Scientist: The target is a helix-turn-helix domain protein from Bacteroidota: MEKSHILKLVGKRIKDIRESKGLSQVELVGKMQGEIDPTNISRIEAGRTNPTLFTLFRLAEALEVDITELVNIK

The starting binder is an antibody Fv: VH: QVQLVQSGAEVKKPGASVKVSCKAFGYTFTDYGMHWVRQAPGQGLEWVGWINPDSGKTNYAQKFQGRVTMTRDTSISTAYMELSRLRSDDTAVYYCARSGRYSGLLDIWGQGTMVTVSS VL: DIQMTQSPSSVSASVGDRVTIACRASESIEVDLNWYQQRPGKAPQLLIYADDILESGVPSRFSGSGSGTDFTLTINSLQPEDFATYYCQQDHRRPLTFGGGTKLEIK

Co-folded model of the target and the binder:
């Protein structure tokens, strides 16, 4: 599987989880208590940025899911 | 090996209710989402709703809100859709379809259950 | 709700032909578009997801392209088993919505 496909699928997973929890991108940023902005979240969800492992960990904490949910791309 | 098996065809009168079952095989039932999609004879596909089998949380298309209830029994890996106050335009094949837990990507489908509503 | 419009509603083609099927969304769905094949009397089967990713086991003669509102399914060198009805479906936002279908018939 190509890198661009992986990033697109992981980004879609993150978006699906966020929306299922009723959160905007801005609200998600607020829950991350750190130095990340809505533009970075938007790029991650669109598959245009390769998030670091630490960024995925912080996303999972803010979304209140296990980090494995973010990479369960199928 | 991954498979969804649905209950048999139903014939109902207007005003009745129907409950369709969908049993999952070959995967961990609570790790995936379950959707219900219907298809009237000779027509296209229409989303009815979704259930998270782990939590029991549901989301229904507005058209069915108040008439549909989706449930599951995790001990037998089975999802259910109950549609009440049936009318003739509810006549359709009802499919269950698996997705990722929160996803709308429908990768595995049941064989369908024909529900016929006639007087 | 996001409305999905498919065209044409039906197409006649011969084995070996190249066929394209169009799908348009009423608003941008980015690349959140899936394609399904439904043979007569059978449940739909996933062909393509996220616009252009082929499902495992799907022949390479199938391809998807597009983004935003306009999407295309292309079938190169039609085979007898490809005569079926094809549906696009968006999973950008609930409720999930499908195109009206395109019936591909043998000429």
């Amino acid at each position: 599987m190509e890198k661009s496909h992986i990033l697109k699928l992981v980004g879609k997973r993150i978006k699906d989880i966020r929306e299922s929890k009723g959160l905007s991108q801005v609200e998600l940023v607020g829950k991350m208590q750190g130095e990340i902005d809505p533009t970075n979240i938007s790029r991650i969800e669109a598959g245009r940025t390769n998030p670091t492992l630490f960024t995925l960990f912080r996303l999972a904490e803010a979304l209140e899911v296990d980090i494995t949910e973010l990479v369960n791309i199928k | 090996q991954v498979q969804l098996v649905q209950s048999g065809a139903e014939v109902k009168k207007p005003g009745a209710s129907v409950k369709v079952s969908c049993k999952a095989f070959g995967y961990t039932f609570t790790d995936y989402g379950m959707h219900w999609v219907r298809q009237a004879p000779g027509q296209g596909l229409e989303w009815v709703g979704w259930i998270n089998p782990d939590s029991g949380k549901t989301n229904y298309a507005q058209k069915f809100q108040g008439r549909v209830t989706m449930t599951r029994d995790t001990s037998i890996s089975t999802a259910y859709m109950e549609l009440s106050r049936l009318r003739s335009d509810d006549t359709a094949v009802y499919y269950c379809a698996r997705s990722g837990r929160y996803s709308g990507l429908l990768d595995i489908w049941g064989q369908g259950t024909m529900v016929t509503v006639s007087s | 709700d996001i409305q999905m419009t498919q065209s044409p509603s039906s197409v006649s083609a011969s084995v070996g032909d190249r066929v394209t099927i169009a799908c348009r969304a009423s608003e941008s769905i980015e690349v959140d578009l899936n394609w399904y094949q439904q043979r007569p009397g059978k449940a739909p089967q996933l062909l393509i997801y996220a616009d252009d990713i082929l499902e495992s086991g799907v022949p390479s003669r199938f391809s998807g392209s597009g983004s935003g509102t306009d999407f295309t399914l292309t079938i190169n060198s039609l085979q007898p088993e490809d005569f079926a009805t094809y549906y696009c479906q968006q999973d950008h936002r609930r409720p999930l919505t499908f195109g009206g279908g395109t019936k591909l018939e043998i000429k």

Where do they meet?

Colleague: Mainly along a lysine-rich helical stretch of the target. VL D52, D91 and E55 form salt bridges with target K8, K12 and K74 respectively, while VH R101 pairs with target E69. Numbering is sequential along each chain, and residues without a VH or VL label are the target's. All the structures and outcomes here are computed predictions, untested by experiment.

Scientist: Does VL D32L make the binder stick better to the target?

Colleague: No, it makes predicted binding worse. The CDR-L1 aspartate rests against K12, and the leucine variant cannot be placed reliably. A lysine probably prefers an acidic neighbour to a hydrocarbon one. The start remains the working design.

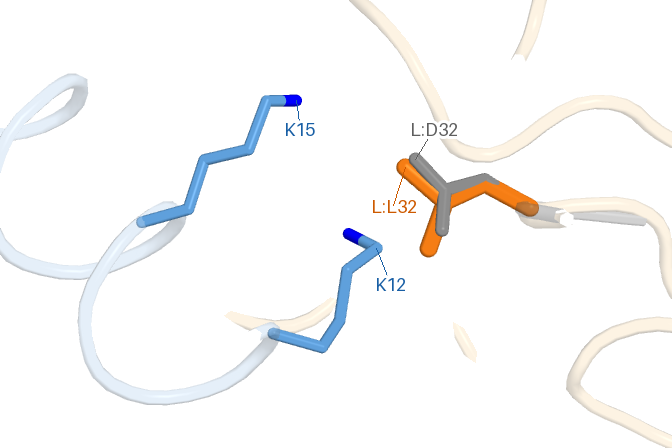
VL D32L is overlaid on the earlier pose near K12 and K15, with the old side chain gray, the new one orange and target residues blue. In every panel, a dashed line is a polar contact in that particular model; the text follows the consensus of the predictions, so the two can differ.

Scientist: Would VL V31T hurt binding?

Colleague: No, it is predicted to help, and it joins the working design. Valine in CDR-L1 lies against K8, whereas threonine only grazes it. A similarly sized but polar side chain may suit this charged surface, though the contacts don't explain the gain.

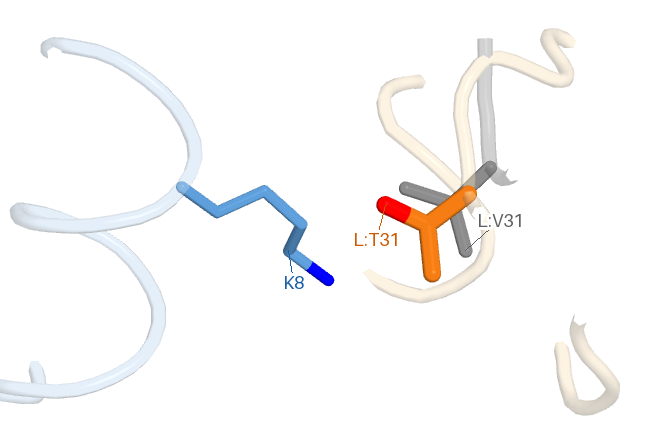
VL V31T is shown with target K8.

Scientist: Where does VL D32W with VL I53H stand relative to the working design?

Colleague: Behind it in predicted binding. Tryptophan spreads over K8, L9 and K12, but in CDR-L2, isoleucine's contact with H5, K8 and L9 dwindles to histidine brushing H5. VL Y49 also leaves L9, and VH N59 replaces VH K57 in bonding to the S20 backbone. Either the lost acid or the reduced nonpolar contact could be responsible.

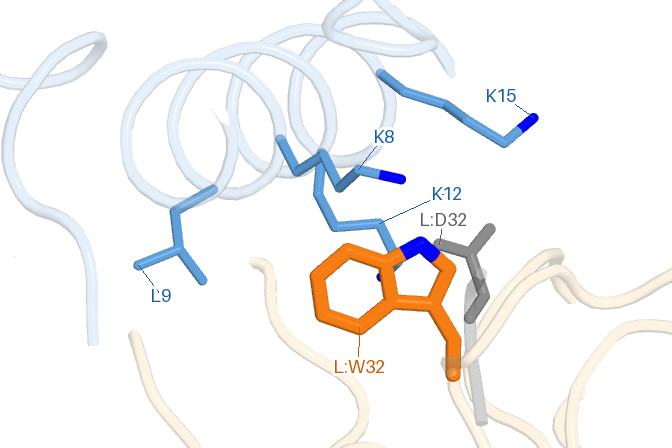
VL D32W is shown with target K8, L9, K12 and K15.

Scientist: Rank VH R101D plus VL I53H against the working design: which binds more strongly?

Colleague: The working design, by a wide predicted margin. The variant has no dependable pose. The CDR-H3 arginine sits near positive R13 but pairs with E69, which aspartate might repel. Replacing the isoleucine that covers H5, K8 and L9 may cost something too.

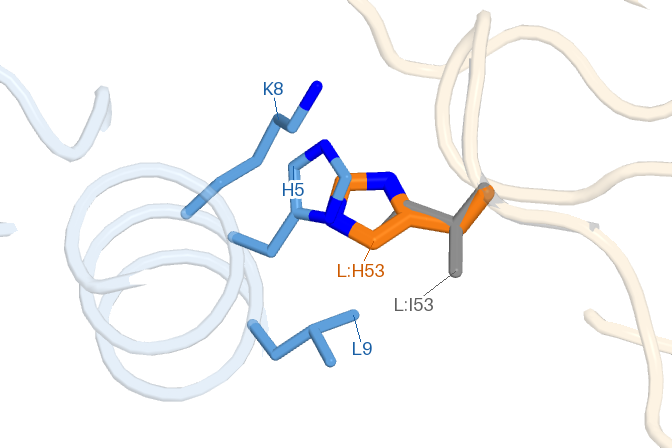
VL I53H is overlaid on the earlier pose beside target H5, K8 and L9.

Scientist: Is binding diminished with VH K57L and VH S99D?

Colleague: No, it is predicted to be greatly enhanced, and both mutations carry forward. In CDR-H2, lysine's hydrogen bond to the S20 backbone gives way to leucine skimming E19 through G22. In CDR-H3, a serine with no steady contact becomes an aspartate near D16, a like-charge pairing that hardly explains a gain.

The pose shifts, however. VH Y102 leaves D16, I17 and S20, VH W50 settles against S20, VH N52 bonds to that residue's backbone, and VH R101 gains a backbone hydrogen bond with R13. The benefit may come from this new seating, but neither mutation can be credited alone.

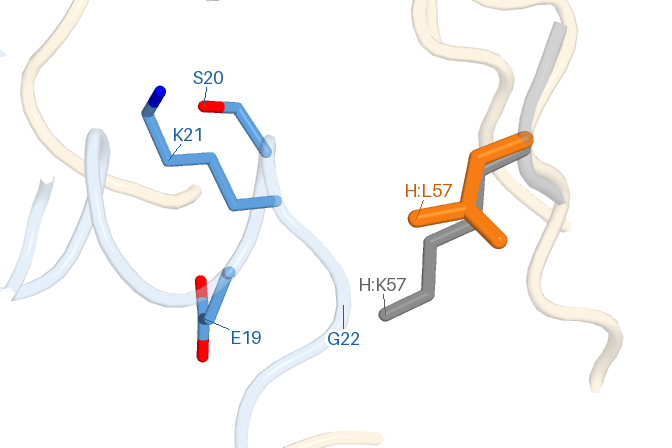
VH K57L is shown with target E19 through G22, the old binder overlaid on the new pose.

Scientist: Does VH S103T improve the grip?

Colleague: No, it makes modelled binding far worse. This CDR-H3 serine nestles against K15 and D16, makes a backbone hydrogen bond with D16, and bonds to E19. Threonine keeps all but the E19 bond, perhaps because its extra methyl misdirects the hydroxyl. Other contacts slip too, including VH Y102 on I73.

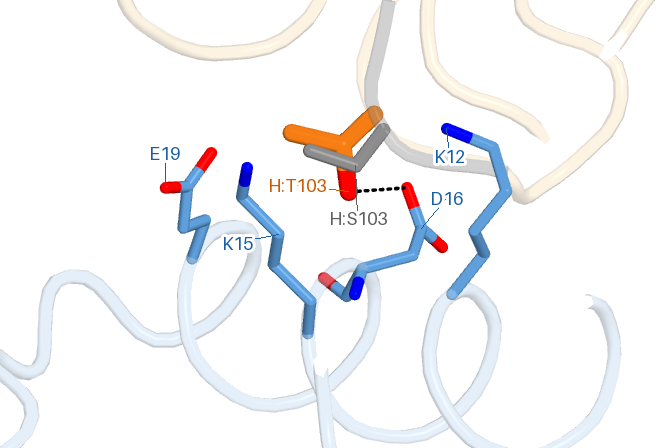
VH S103T is shown with target K12, K15, D16 and E19.

Scientist: Would VH W50N with VL E30W hurt?

Colleague: Yes, the pair is predicted to hurt badly, leaving the pose uncertain. Asparagine removes the broad CDR-H2 ring that covers S20, and tryptophan replaces a CDR-L1 glutamate that touches A46 and forms a salt bridge with R48. This round cannot separate the two losses.

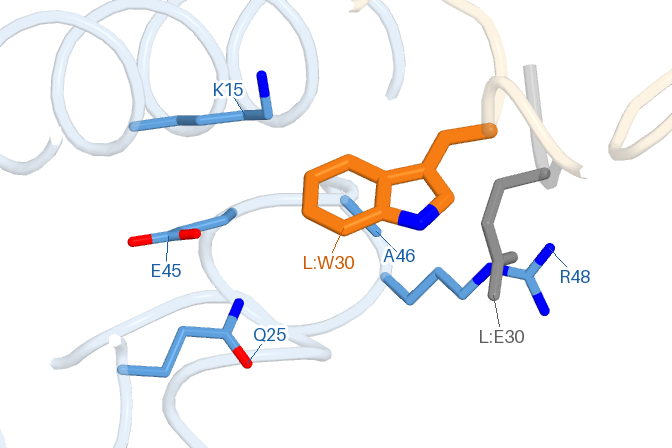
VL E30W is shown with target residues including K15, A46 and R48.

Scientist: Where does VH D99K stand?

Colleague: Far behind the working design in the predictions, with no convincing placement. Replacing an acid near D16 with a base looks attractive, so that pairing alone is a poor guide. The aspartate may support the shape of CDR-H3, or lysine may simply be too long.

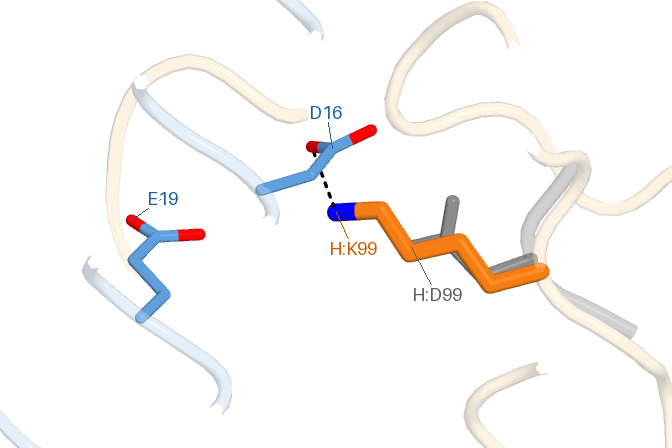
VH D99K is shown with target D16 and E19.

Scientist: Which binds more strongly, VL E30D with VL H92Y, or the working design?

Colleague: The working design is predicted to be far stronger, and the variant's pose is unresolved. Aspartate keeps the charge but is a carbon shorter, so it may fall short of R48. The CDR-L3 histidine makes a backbone hydrogen bond with K15, which a bulkier tyrosine could disturb indirectly.

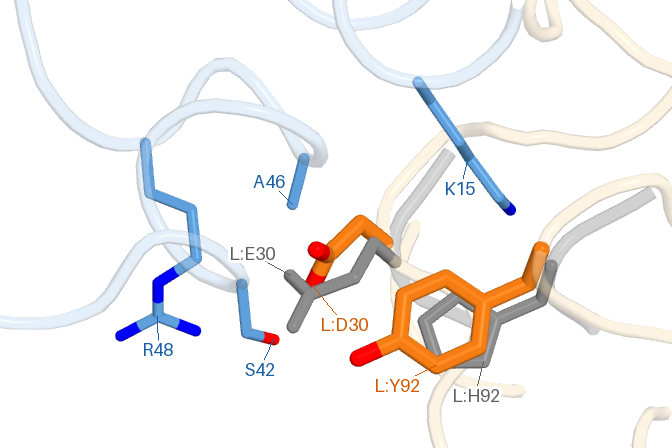
VL E30D and VL H92Y are overlaid on the earlier pose near target K15, A46 and R48.

Scientist: Is binding diminished with VH R101G and VH S103P?

Colleague: Yes, sharply in the model, and no clear pose emerges. Glycine removes the side chain lying along R13 and adds flexibility. Proline removes the hydroxyl that bonds to E19 and constrains the backbone beside D16. Either could unsettle CDR-H3.

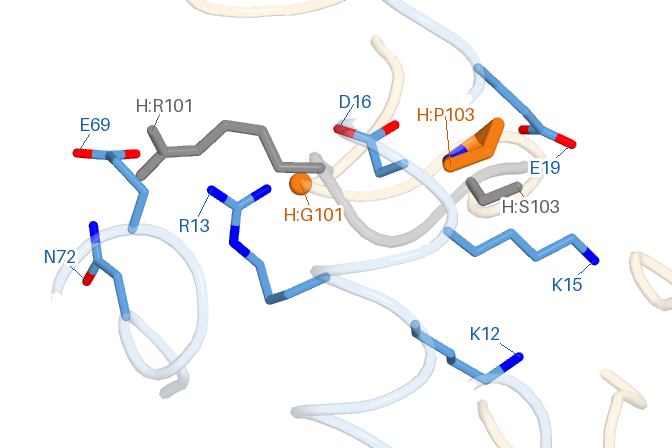
VH R101G and VH S103P are overlaid on the earlier pose near target R13, D16 and E19.

Scientist: Does VH S103K make it stick better?

Colleague: No, computed binding is far worse, with no trustworthy pose. Lysine could in principle pair with D16 or E19, but the serine fits closely beside K15. A long, positive side chain probably meets crowding and repulsion there.

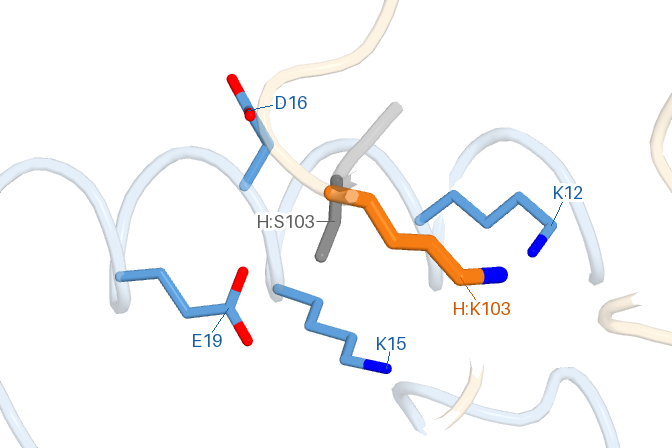
VH S103K is overlaid on the earlier pose near target K15, D16 and E19.

Scientist: Would VH Y102F with VL E30W do harm?

Colleague: Yes, a large loss is predicted. Phenylalanine keeps the CDR-H3 ring against L9, K12 and R13, but loses tyrosine's contact with I73 and its hydrogen bond to the K74 backbone. Tryptophan lies on K15, E45 and A46, giving up glutamate's salt bridge with R48. The pose shifts, and VH W50 and VH N52 release S20. Either missing polar link might have held the binder in register.

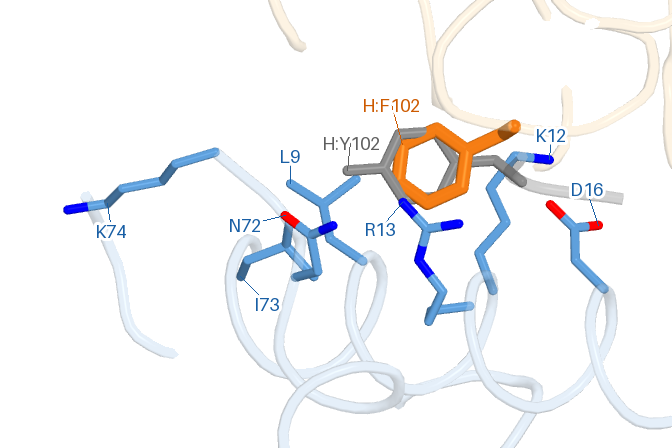
VH Y102F is shown with target residues including L9, R13, I73 and K74.

Scientist: How does VH S103A compare with the working design?

Colleague: It is predicted to fall far behind, and its placement is unclear. Alanine is smaller than serine, so crowding is an unlikely cause. Together with the threonine result, this suggests that a well-aimed hydroxyl bonding to E19 matters.

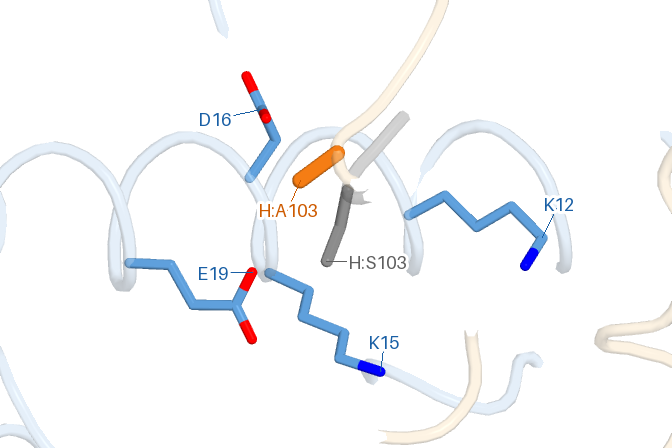
VH S103A is overlaid on the earlier pose near target K15, D16 and E19.

Scientist: Rank VL D32W plus VL D52H against the working design.

Colleague: The working design is expected to bind far more strongly. There, VL D32 forms a salt bridge with K12, while VL D52 in CDR-L2 pairs with K8 and hydrogen-bonds to H5. The variant has no reliable pose, plausibly because both lysines lose an acidic partner.

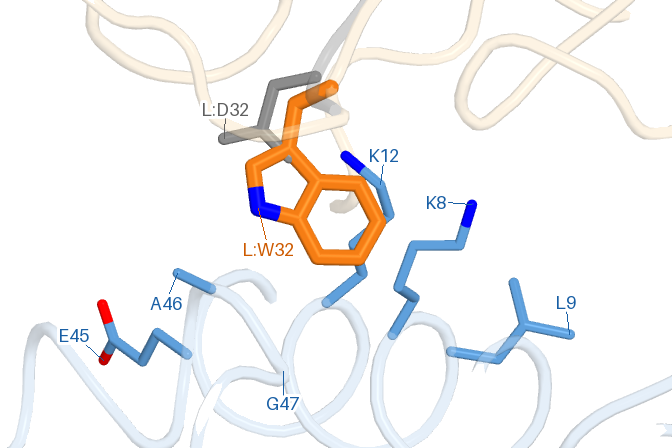
VL D32W is overlaid on the earlier pose near target K8, L9 and K12.

Scientist: Is binding diminished with VH L57K and VH Y102F?

Colleague: Yes, heavily, according to the prediction. Leucine's light touch on E19 through G22 goes, and the restored lysine finds no steady partner. Phenylalanine again loses I73 and K74, and the pose shifts away from the S20 contacts, although VL D32 gains a salt bridge with K15. The repeated pattern points toward the tyrosine hydroxyl, but neither round isolates it.

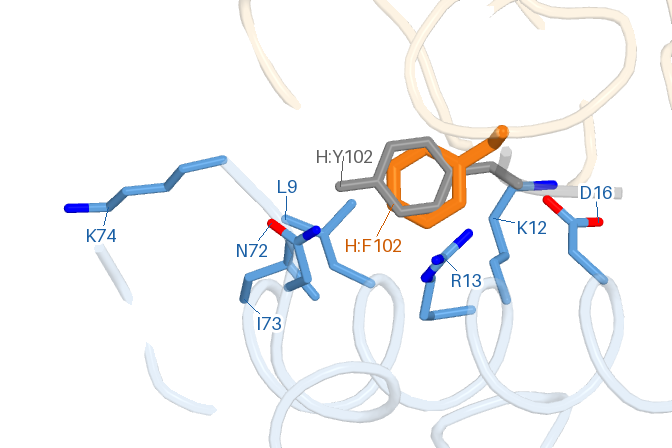
VH Y102F is shown with target residues including K12, R13, I73 and K74.

Scientist: Does VL D52Q improve binding?

Colleague: No, predicted binding is far worse, and the variant cannot be positioned with confidence. Glutamine can still form hydrogen bonds, but it is longer and neutral. The aspartate's charge beside K8, and perhaps its fit to H5, appear important.

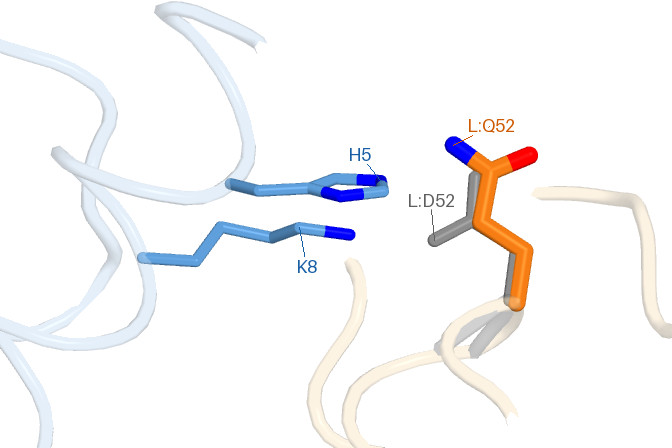
VL D52Q is overlaid on the earlier pose beside target H5 and K8.

Scientist: Would VL D32Y hurt?

Colleague: Yes, it is predicted to hurt greatly, with the pose left in doubt. Tyrosine cannot reproduce aspartate's salt bridge with K12. Leucine and the tryptophan-containing variants also fall behind, which suggests that bulk is no substitute for charge here.

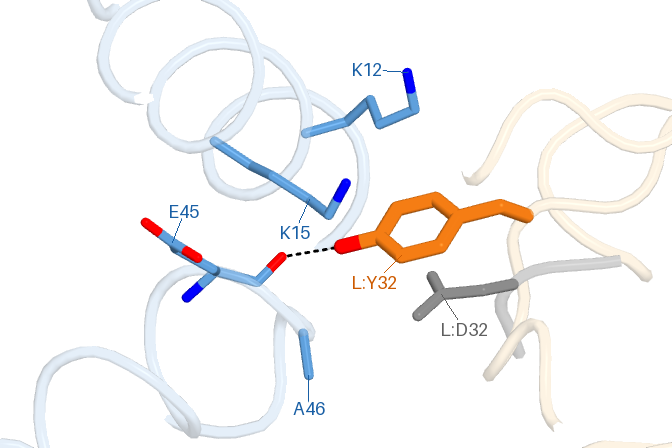
VL D32Y is shown with target K12, K15, E45 and A46.

Scientist: Where does VH R101Y with VL A50Y stand?

Colleague: Far behind the working design in modelled binding. The VH tyrosine stays against R13 and bonds to N72, but lacks arginine's backbone bond with R13. The CDR-L2 tyrosine covers K8, L9 and K12, but lacks alanine's backbone bond with K8. That lysine trades its salt bridge with VL D52 for one with VL D32, and VH S103 loses its backbone bond with D16. The new contacts seem to displace more useful ones, though either mutation could be the cause.

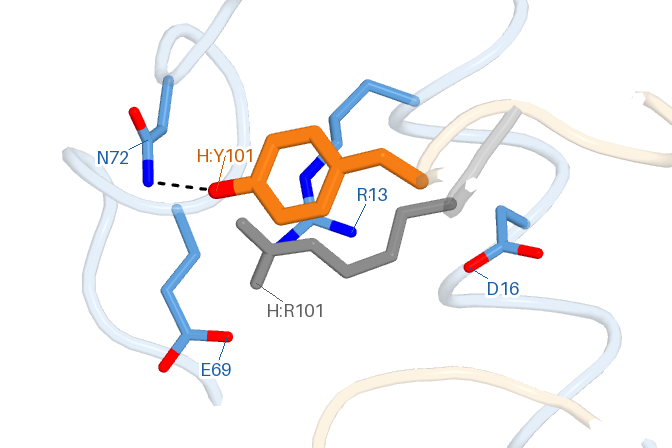
VH R101Y is shown with target R13, D16, E69 and N72.

Scientist: Which design comes out best overall?

Colleague: The one carrying VL V31T, VH K57L and VH S99D. It is predicted to bind far better than the start, with a confidently modelled interface: VH: QVQLVQSGAEVKKPGASVKVSCKAFGYTFTDYGMHWVRQAPGQGLEWVGWINPDSGLTNYAQKFQGRVTMTRDTSISTAYMELSRLRSDDTAVYYCARDGRYSGLLDIWGQGTMVTVSS VL: DIQMTQSPSSVSASVGDRVTIACRASESIETDLNWYQQRPGKAPQLLIYADDILESGVPSRFSGSGSGTDFTLTINSLQPEDFATYYCQQDHRRPLTFGGGTKLEIK

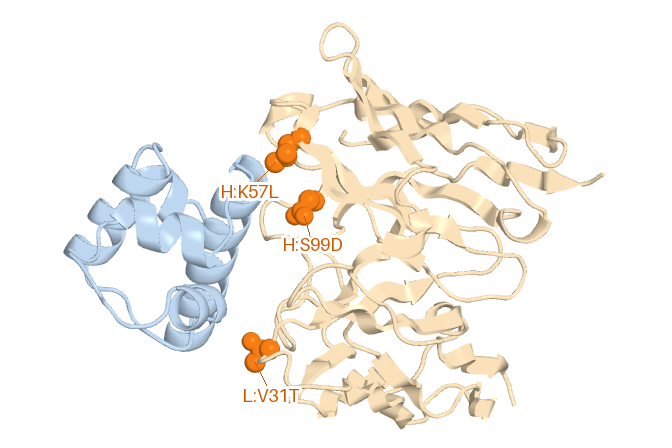
The whole complex has the target in pale blue and the binder in pale orange, with VL T31, VH L57 and VH D99 as orange spheres.

Scientist: What does this target want from a binder?

Colleague: The predictions favor acids facing its basic residues, most clearly VL D52 at K8 and VL D32 at K12. VL D91, VL E30 and VL E55 add salt bridges to K12, R48 and K74. Around K8 and L9, they favor a small polar VL T31, with less direct support for compact VL A50 and nonpolar VL I53.

In CDR-H3, they favor serine at VH 103 bonding to E19. Evidence from paired mutations also supports VH Y102 reaching the K74 backbone, VH R101 lying along R13, and the combination of VH L57 and VH D99, with which VH W50 and VH N52 engage S20.

They argue against neutralizing the VL acids, putting lysine at VH 99, or adding aromatic bulk where it displaces polar links. Even a conservative swap, such as serine to threonine at VH 103, carries a large predicted cost.